# Comparing minibinder designs against SarZ

The target is the bacterial HTH-type transcriptional regulator SarZ.

Target sequence: MDNNINNDNYEMLKLDNQLCFSLYVCSKEIIKKYKPLLDPLGLTYTSYITLLALWEEDNINVKDLGKKLYLDSGTLTPILKKLESQNFITRTRSAEDERSVNISLTKEGISLKEKAKNVYSELACSLFNNSDELSSGMELLNSLHKLMNSFNQNSV

Starting binder: NKEIAQLERYGINMKQLFKEIKEKKAEQARKAGKSKEAVEQIRKDYDDAFAKFRKKYLVELRELKRQQ

The predicted pose of the binder on its target:
């Protein structure tokens, strides 16, 4: 009781102090800026990040792809079905486990990488107004990598 | 090992990104009618920001390599 005589014990309940809320807002606003860059490619944000993962590692099963994307297979499957319908990937059963699905890029999926090569720099250019903002944004990215790696501490 | 490779790739990618953003911002300023001196100041600002970033990045990379 006496410990909060001169202090507001509810200060940490303010939105400004909420890390998760700040990340939530930043994520939504950044994803909105991707839309004009991805629409000409026929991609949504989630299909784009799925292709980013496949361009790094082709021929991967759905479970391992979901691990890279922090998505379970139930969330990932509709995204993969859409990419398959666009002829950017193929899905095939694994020879070692017929219930395991392997994901491979098509020729069209591989060639899309070239069309997407400037998306990252164009997004960054629109997101950051000056050099100080770019620098702060890249420091933030590095810090987020460290946090994300702590979620996967024993998987690597 | 994988963490070191990831951090090294990150550094290469950030060098390229700063360079690309620098030139895009300089071109935008030129098209907006900014002076030659103002356009060059924009380039210097991005070069300086990258230099500050690179100093911090190299410290982190060396520390990660020592922990290996």
């Amino acid at each position: 009781m006496d410990n909060n005589i001169n202090n507001d014990n509810y200060e940490m309940l303010k939105l400004d102090n909420q890390l998760c809320f700040s990340l939530y807002v930043c994520s939504k606003e950044i994803i909105k800026k991707y839309k004009p860059l991805l629409d000409p490619l026929g991609l949504t944000y989630t299909s784009y990040i799925t292709l980013l993962a496949l361009w790094e590692e082709d021929n991967i099963n759905v479970k391992d792809l979901g691990k890279k994307l922090y998505l379970d297979s139930g969330t990932l499957t509709p995204i993969l079905k859409k990419l398959e319908s666009q002829n950017f990937i193929t899905r095939t059963r694994s020879a070692e486990d017929e219930r395991s699905v392997n994901i491979s890029l098509t020729k069209e999926g591989i060639s899309l990488k070239e069309k997407a090569k400037n998306v990252y720099s164009e997004l960054a250019c629109s997101l950051f107004n000056n050099s100080d903002e770019l620098s702060s944004g890249m420091e933030l990215l590095n810090s987020l990598h460290k946090l994300m790696n702590s979620f996967n501490q024993n998987s690597v | 090992n994988k963490e070191i490779a990831q951090l090294e790739r990150y550094g290469i990618n950030m060098k390229q990104l700063f360079k690309e953003i620098k030139e895009k911002k300089a071109e935008q300023a030129r098209k907006a009618g900014k002076s030659k001196e103002a356009v060059e100041q924009i380039r210097k600002d991005y070069d300086d920001a990258f230099a500050k970033f690179r100093k911090k990045y190299l410290v982190e990379l060396r520390e990660l390599k020592r922990q290996q």

All structures and changes in binding described here are computed, not measured.

## Y10→R/K25→L

Q: How does Y10→R/K25→L, in the binder's first helix, compare with the starting design?

A: It brings a large predicted loss, so the start remains the reference, the best design so far. Y10 lies against target L141 and N142 and hydrogen-bonds to the M138 backbone, while K25 bonds to the backbone of target C125 and F128. The variant cannot be placed reliably. Losing either the ring or the lysine's amine may be responsible.

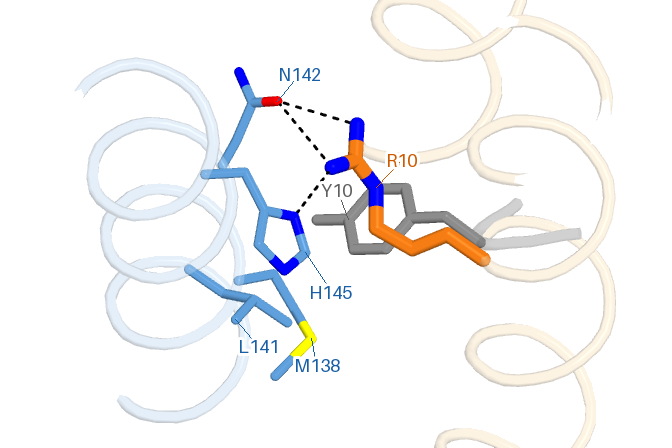
Y10→R near target M138, L141, N142 and H145, with the old side chain gray, the new one orange and target residues blue. The close-ups each come from a single predicted structure, whose polar contacts are dashed; the text goes by what most predictions agree on, which may be fewer bonds.

## L17→F

Q: What follows from L17→F, midway along helix 1?

A: Predicted binding is about level, and the reference stands. Phenylalanine keeps leucine's contacts with target Y120, A124 and M138, although both it and binder E20 stop packing against target S121. This patch seems to accept either hydrophobic shape.

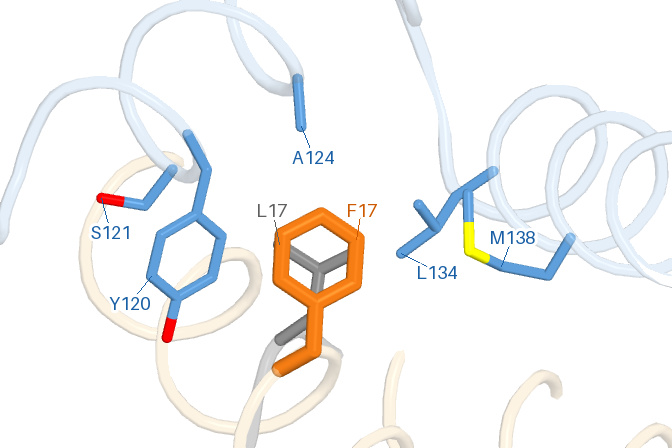
L17→F among target Y120, S121, A124 and M138.

## K24→F

Q: How does K24→F, later in helix 1, fare?

A: It underperforms in silico and is dropped. Lysine rests against target S121 and C125, whereas the edited binder has no dependable pose. A rigid, uncharged ring may suit this spot less than a flexible, charged chain.

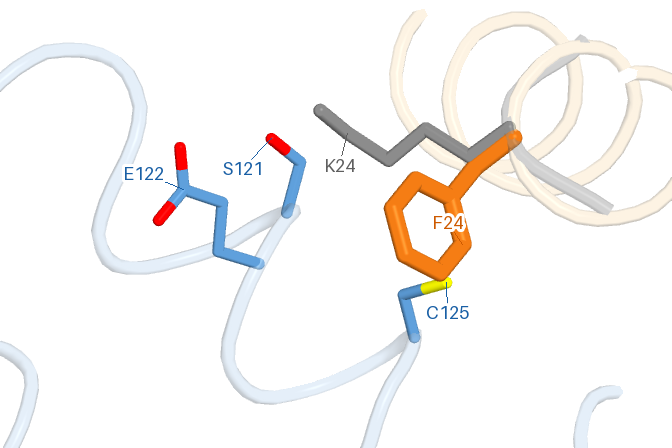
K24→F laid onto the earlier design's pose, beside target S121, E122 and C125.

## D45→Y

Q: What does D45→Y do in helix 2?

A: It makes a poorer predicted binder, so D45 stays. Aspartate only grazes target S131, and the variant's placement is uncertain. Added bulk or lost charge could matter, but the contacts do not settle it.

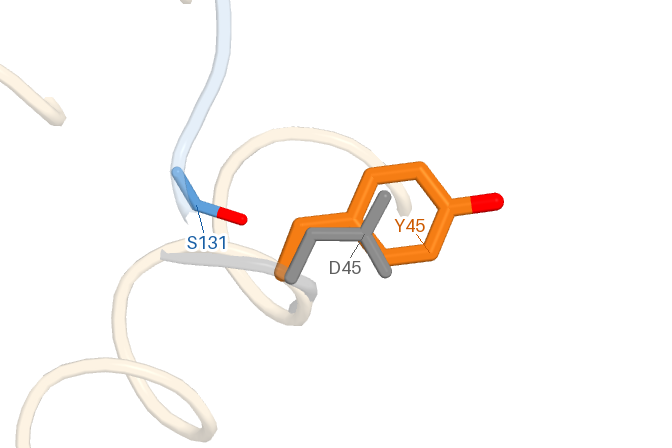
D45→Y next to target S131.

## Q6→L

Q: Does Q6→L, early in helix 1, alter the prediction?

A: Hardly, and the reference keeps Q6. Glutamine brushes target N149, while leucine leans on target H145. Trading a polar amide for this nonpolar contact brings no evident advantage.

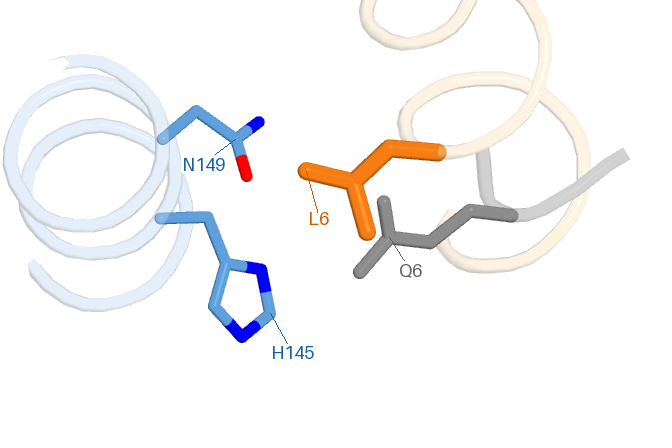
Q6→L with target H145 and N149.

## Y46→F

Q: What happens when Y46→F removes a hydroxyl from helix 2?

A: The design roughly ties in silico, leaving the reference unchanged. The ring still meets target N130, S131 and L134 but loses its hydrogen bond to the S131 backbone, and some helix 1 contacts shift. That bond appears dispensable.

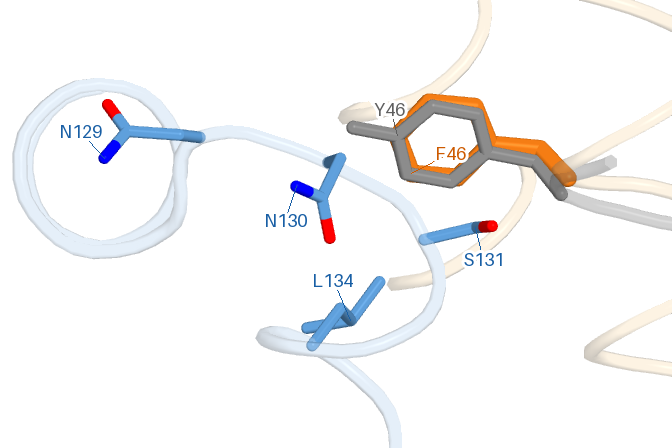
Y46→F beside target N130, S131 and L134.

## K24→R

Q: How does K24→R, which keeps the positive charge, compare?

A: It is about equal by the score and is not adopted. Arginine retains contact with target C125, hydrogen-bonds to S121 and forms a salt bridge with E122. Given the phenylalanine result, a long cationic chain seems suitable here, though the extra bonds bring no clear benefit.

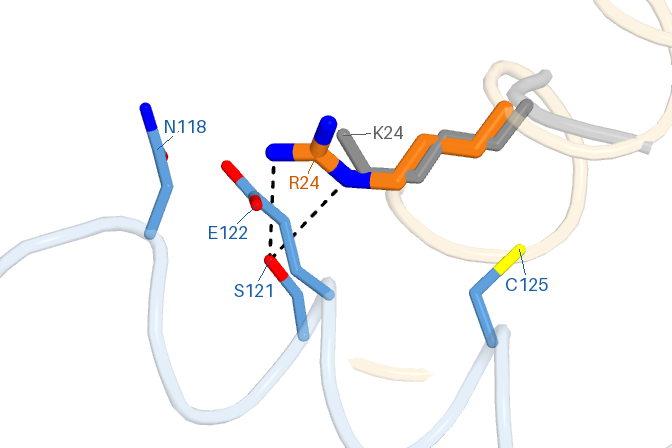
K24→R near target S121, E122 and C125.

## A49→Y

Q: What is the effect of A49→Y in helix 2?

A: The edit is predicted to destabilize the complex and is set aside. Alanine's methyl group sits against target S131, and with tyrosine no convincing arrangement emerges. There may be too little room for a ring.

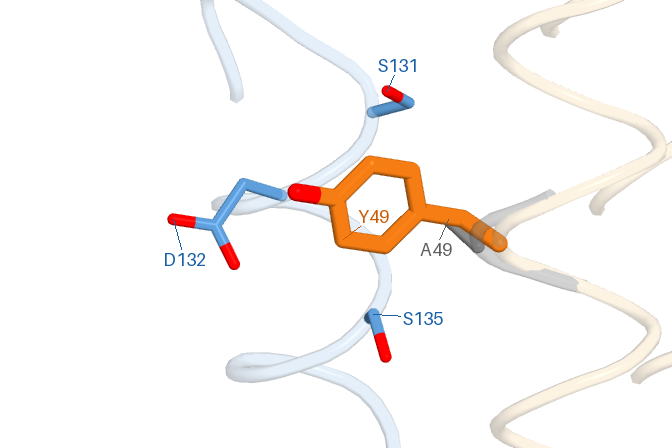
A49→Y facing target S131, D132 and S135.

## I21→V

Q: What comes of shortening a helix 1 side chain with I21→V?

A: The result is a predicted gain, and this design becomes the reference. Isoleucine touches target S121, A124, C125 and L134, while valine keeps only L134 in this model. Binder K24 gains contact with target E122, while binder Y10 and F18 lose target L141 and M138, respectively. The smaller side chain may let the helix settle more comfortably, though the contacts alone do not explain the gain.

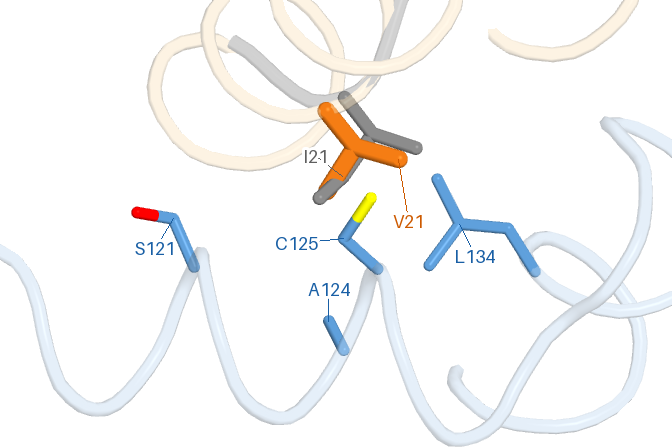
I21→V among target S121, A124, C125 and L134.

## V21→M

Q: How does a longer side chain, V21→M, do at that position?

A: It is inferior by the score, so valine stays. Methionine reaches target A124 and C125 as well as L134, but binder K24 loses its contact with target E122. Both larger residues trail valine, suggesting that compactness matters more here than reach.

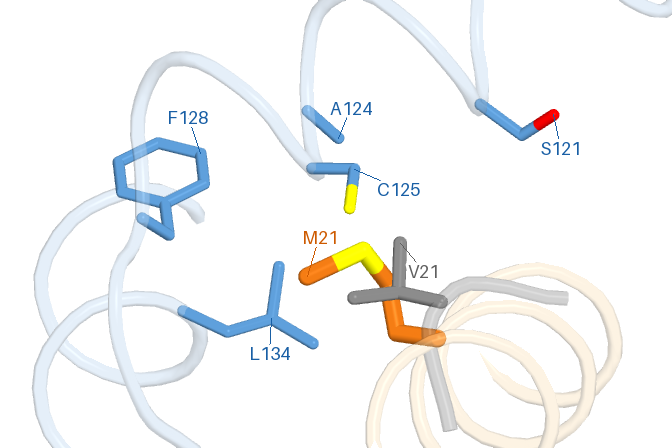
V21→M with target A124, C125, F128 and L134.

## Y46→N

Q: Where does Y46→N, which swaps a ring for an amide, rank?

A: It underperforms by a wide margin in silico and is discarded. Tyrosine covers target N130, S131 and L134, while the asparagine design has no well-defined pose. Since phenylalanine is tolerated, the ring's broad surface is probably what counts.

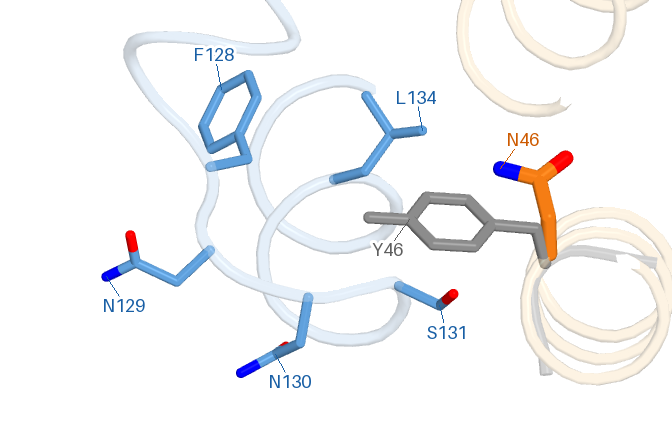
Y46→N near target N130, S131 and L134.

## Y46→F/R54→Y

Q: How does the helix 2 pair Y46→F/R54→Y perform?

A: It gives a large predicted gain, and both edits enter the reference. F46 preserves the packing against target N130, S131 and L134, and binder Y10 gains packing against target M138. Neither arginine nor tyrosine at binder position 54 touches the target consistently. Y46→F alone is neutral in the earlier I21 background, which hints at a role for Y54, but neither edit is tested separately alongside V21. The contacts leave the size of the gain unexplained.

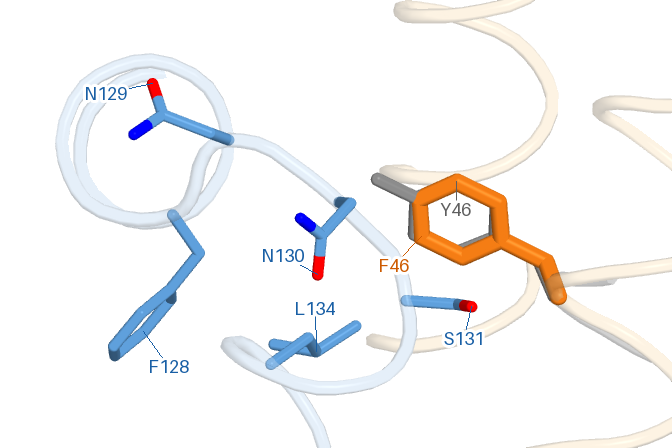
Y46→F alongside target F128, N129, N130, S131 and L134.

## F53→L

Q: What does F53→L, also in helix 2, change?

A: This design far outperforms the reference in silico and replaces it. Leucine keeps phenylalanine's contacts with target M138 and E139 and adds S135. On helix 1, binder N13 now hydrogen-bonds to target Y120, and binder L17 shifts from target M138 to L134. A smaller hydrophobic residue may allow both helices to seat better.

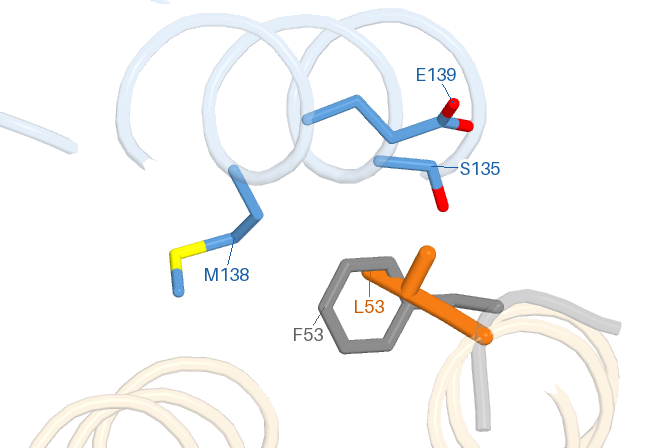
F53→L against target S135, M138 and E139.

## N1→S

Q: Does N1→S, at the binder's amino terminus, matter?

A: Predicted binding scarcely moves, and N1 is retained. Neither residue makes lasting contact with the target from this loop, which fits the neutral result.

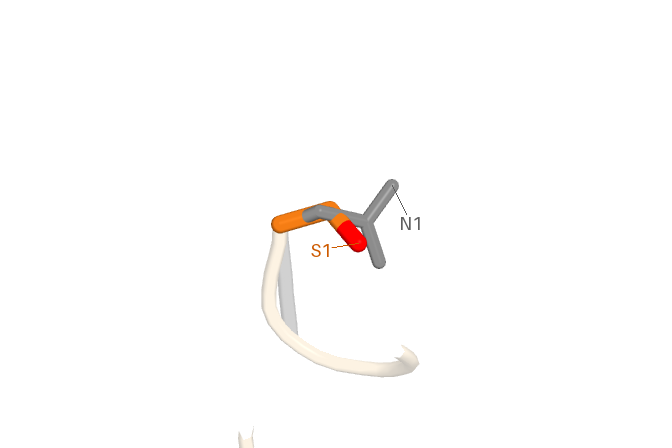
N1→S, with no target residue close enough to draw.

## E20→Y

Q: What results from placing a ring on helix 1 with E20→Y?

A: The design is comparable by the score, so the reference holds. Glutamate hydrogen-bonds to target S121. Tyrosine bonds to target E122 instead and spreads over N118, S121 and C125, while binder K24 loses contact with S121. These changes may offset each other.

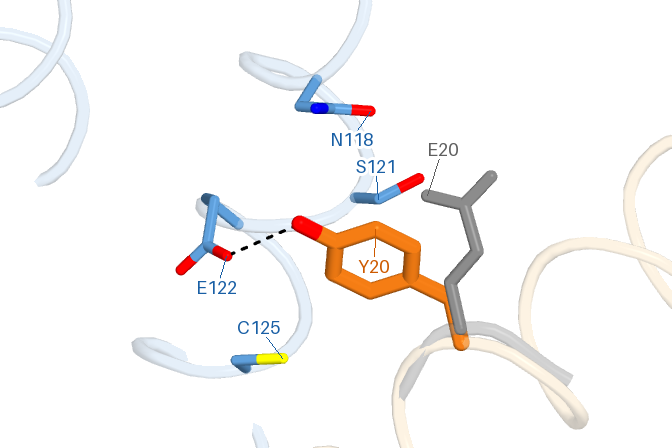
E20→Y beside target N118, S121, E122 and C125.

## E20→D

Q: How does the shorter acid of E20→D compare?

A: There is no clear predicted change, and E20 remains. Aspartate still touches target S121 but lacks the hydrogen bond, suggesting that this bond contributes little.

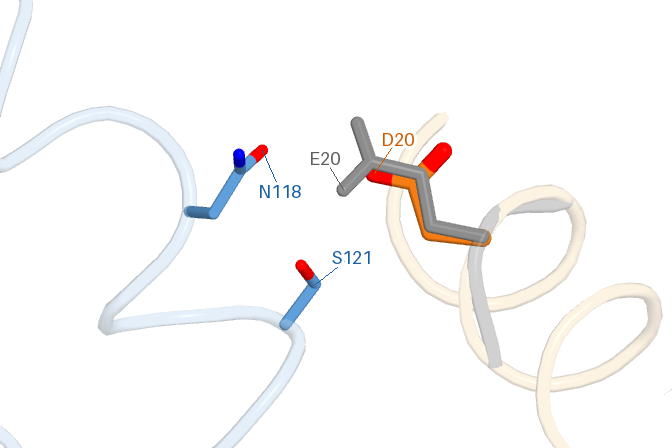
E20→D near target N118 and S121.

## L17→K

Q: What happens when L17→K adds a charge to helix 1?

A: A predicted loss follows, and leucine is kept. Lysine retains contact with target Y120, A124 and L134 and trades S121 for M138, while binder Y10 loses target L141. Because phenylalanine is tolerated here, the likely cost is placing a charge in a largely nonpolar patch.

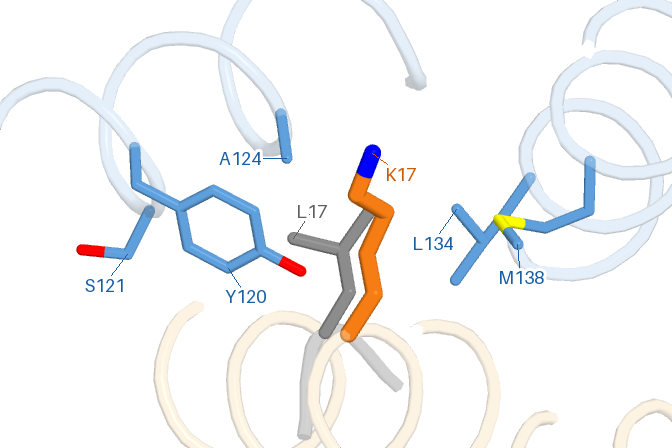
L17→K among target Y120, A124, L134 and M138.

## What SarZ wants from a binder

The best design carries I21→V/Y46→F/F53→L/R54→Y and is a far better predicted binder than the start.

Final sequence: NKEIAQLERYGINMKQLFKEVKEKKAEQARKAGKSKEAVEQIRKDFDDAFAKLYKKYLVELRELKRQQ

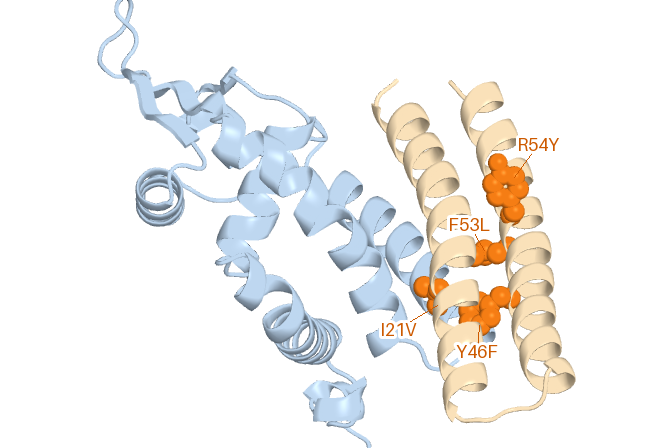
The whole final complex, with the target pale blue, the binder pale orange and side chains that differ from the start as orange spheres.

The predictions favor a hydrophobic binder face against target A124, C125, L134 and M138, with leucine or phenylalanine at 17, compact valine at 21, an aromatic ring at 46 and leucine at 53, supported by M14 and F18. They also favor small alanine at 49 and lysine or arginine at 24. Y54 accompanies F46, though its role is unclear.

Around this face, binder Y10 and K25 hydrogen-bond to the target backbone and appear worth keeping, although they are only tested together. Binder K56 and E60 form modelled salt bridges with target E139 and K146, whose importance is untested. Binder positions 1, 6 and 20 tolerate the edits tried. The predictions disfavor lysine at 17, methionine at 21, a small polar residue at 46, and bulky rings at 24, 45 or 49.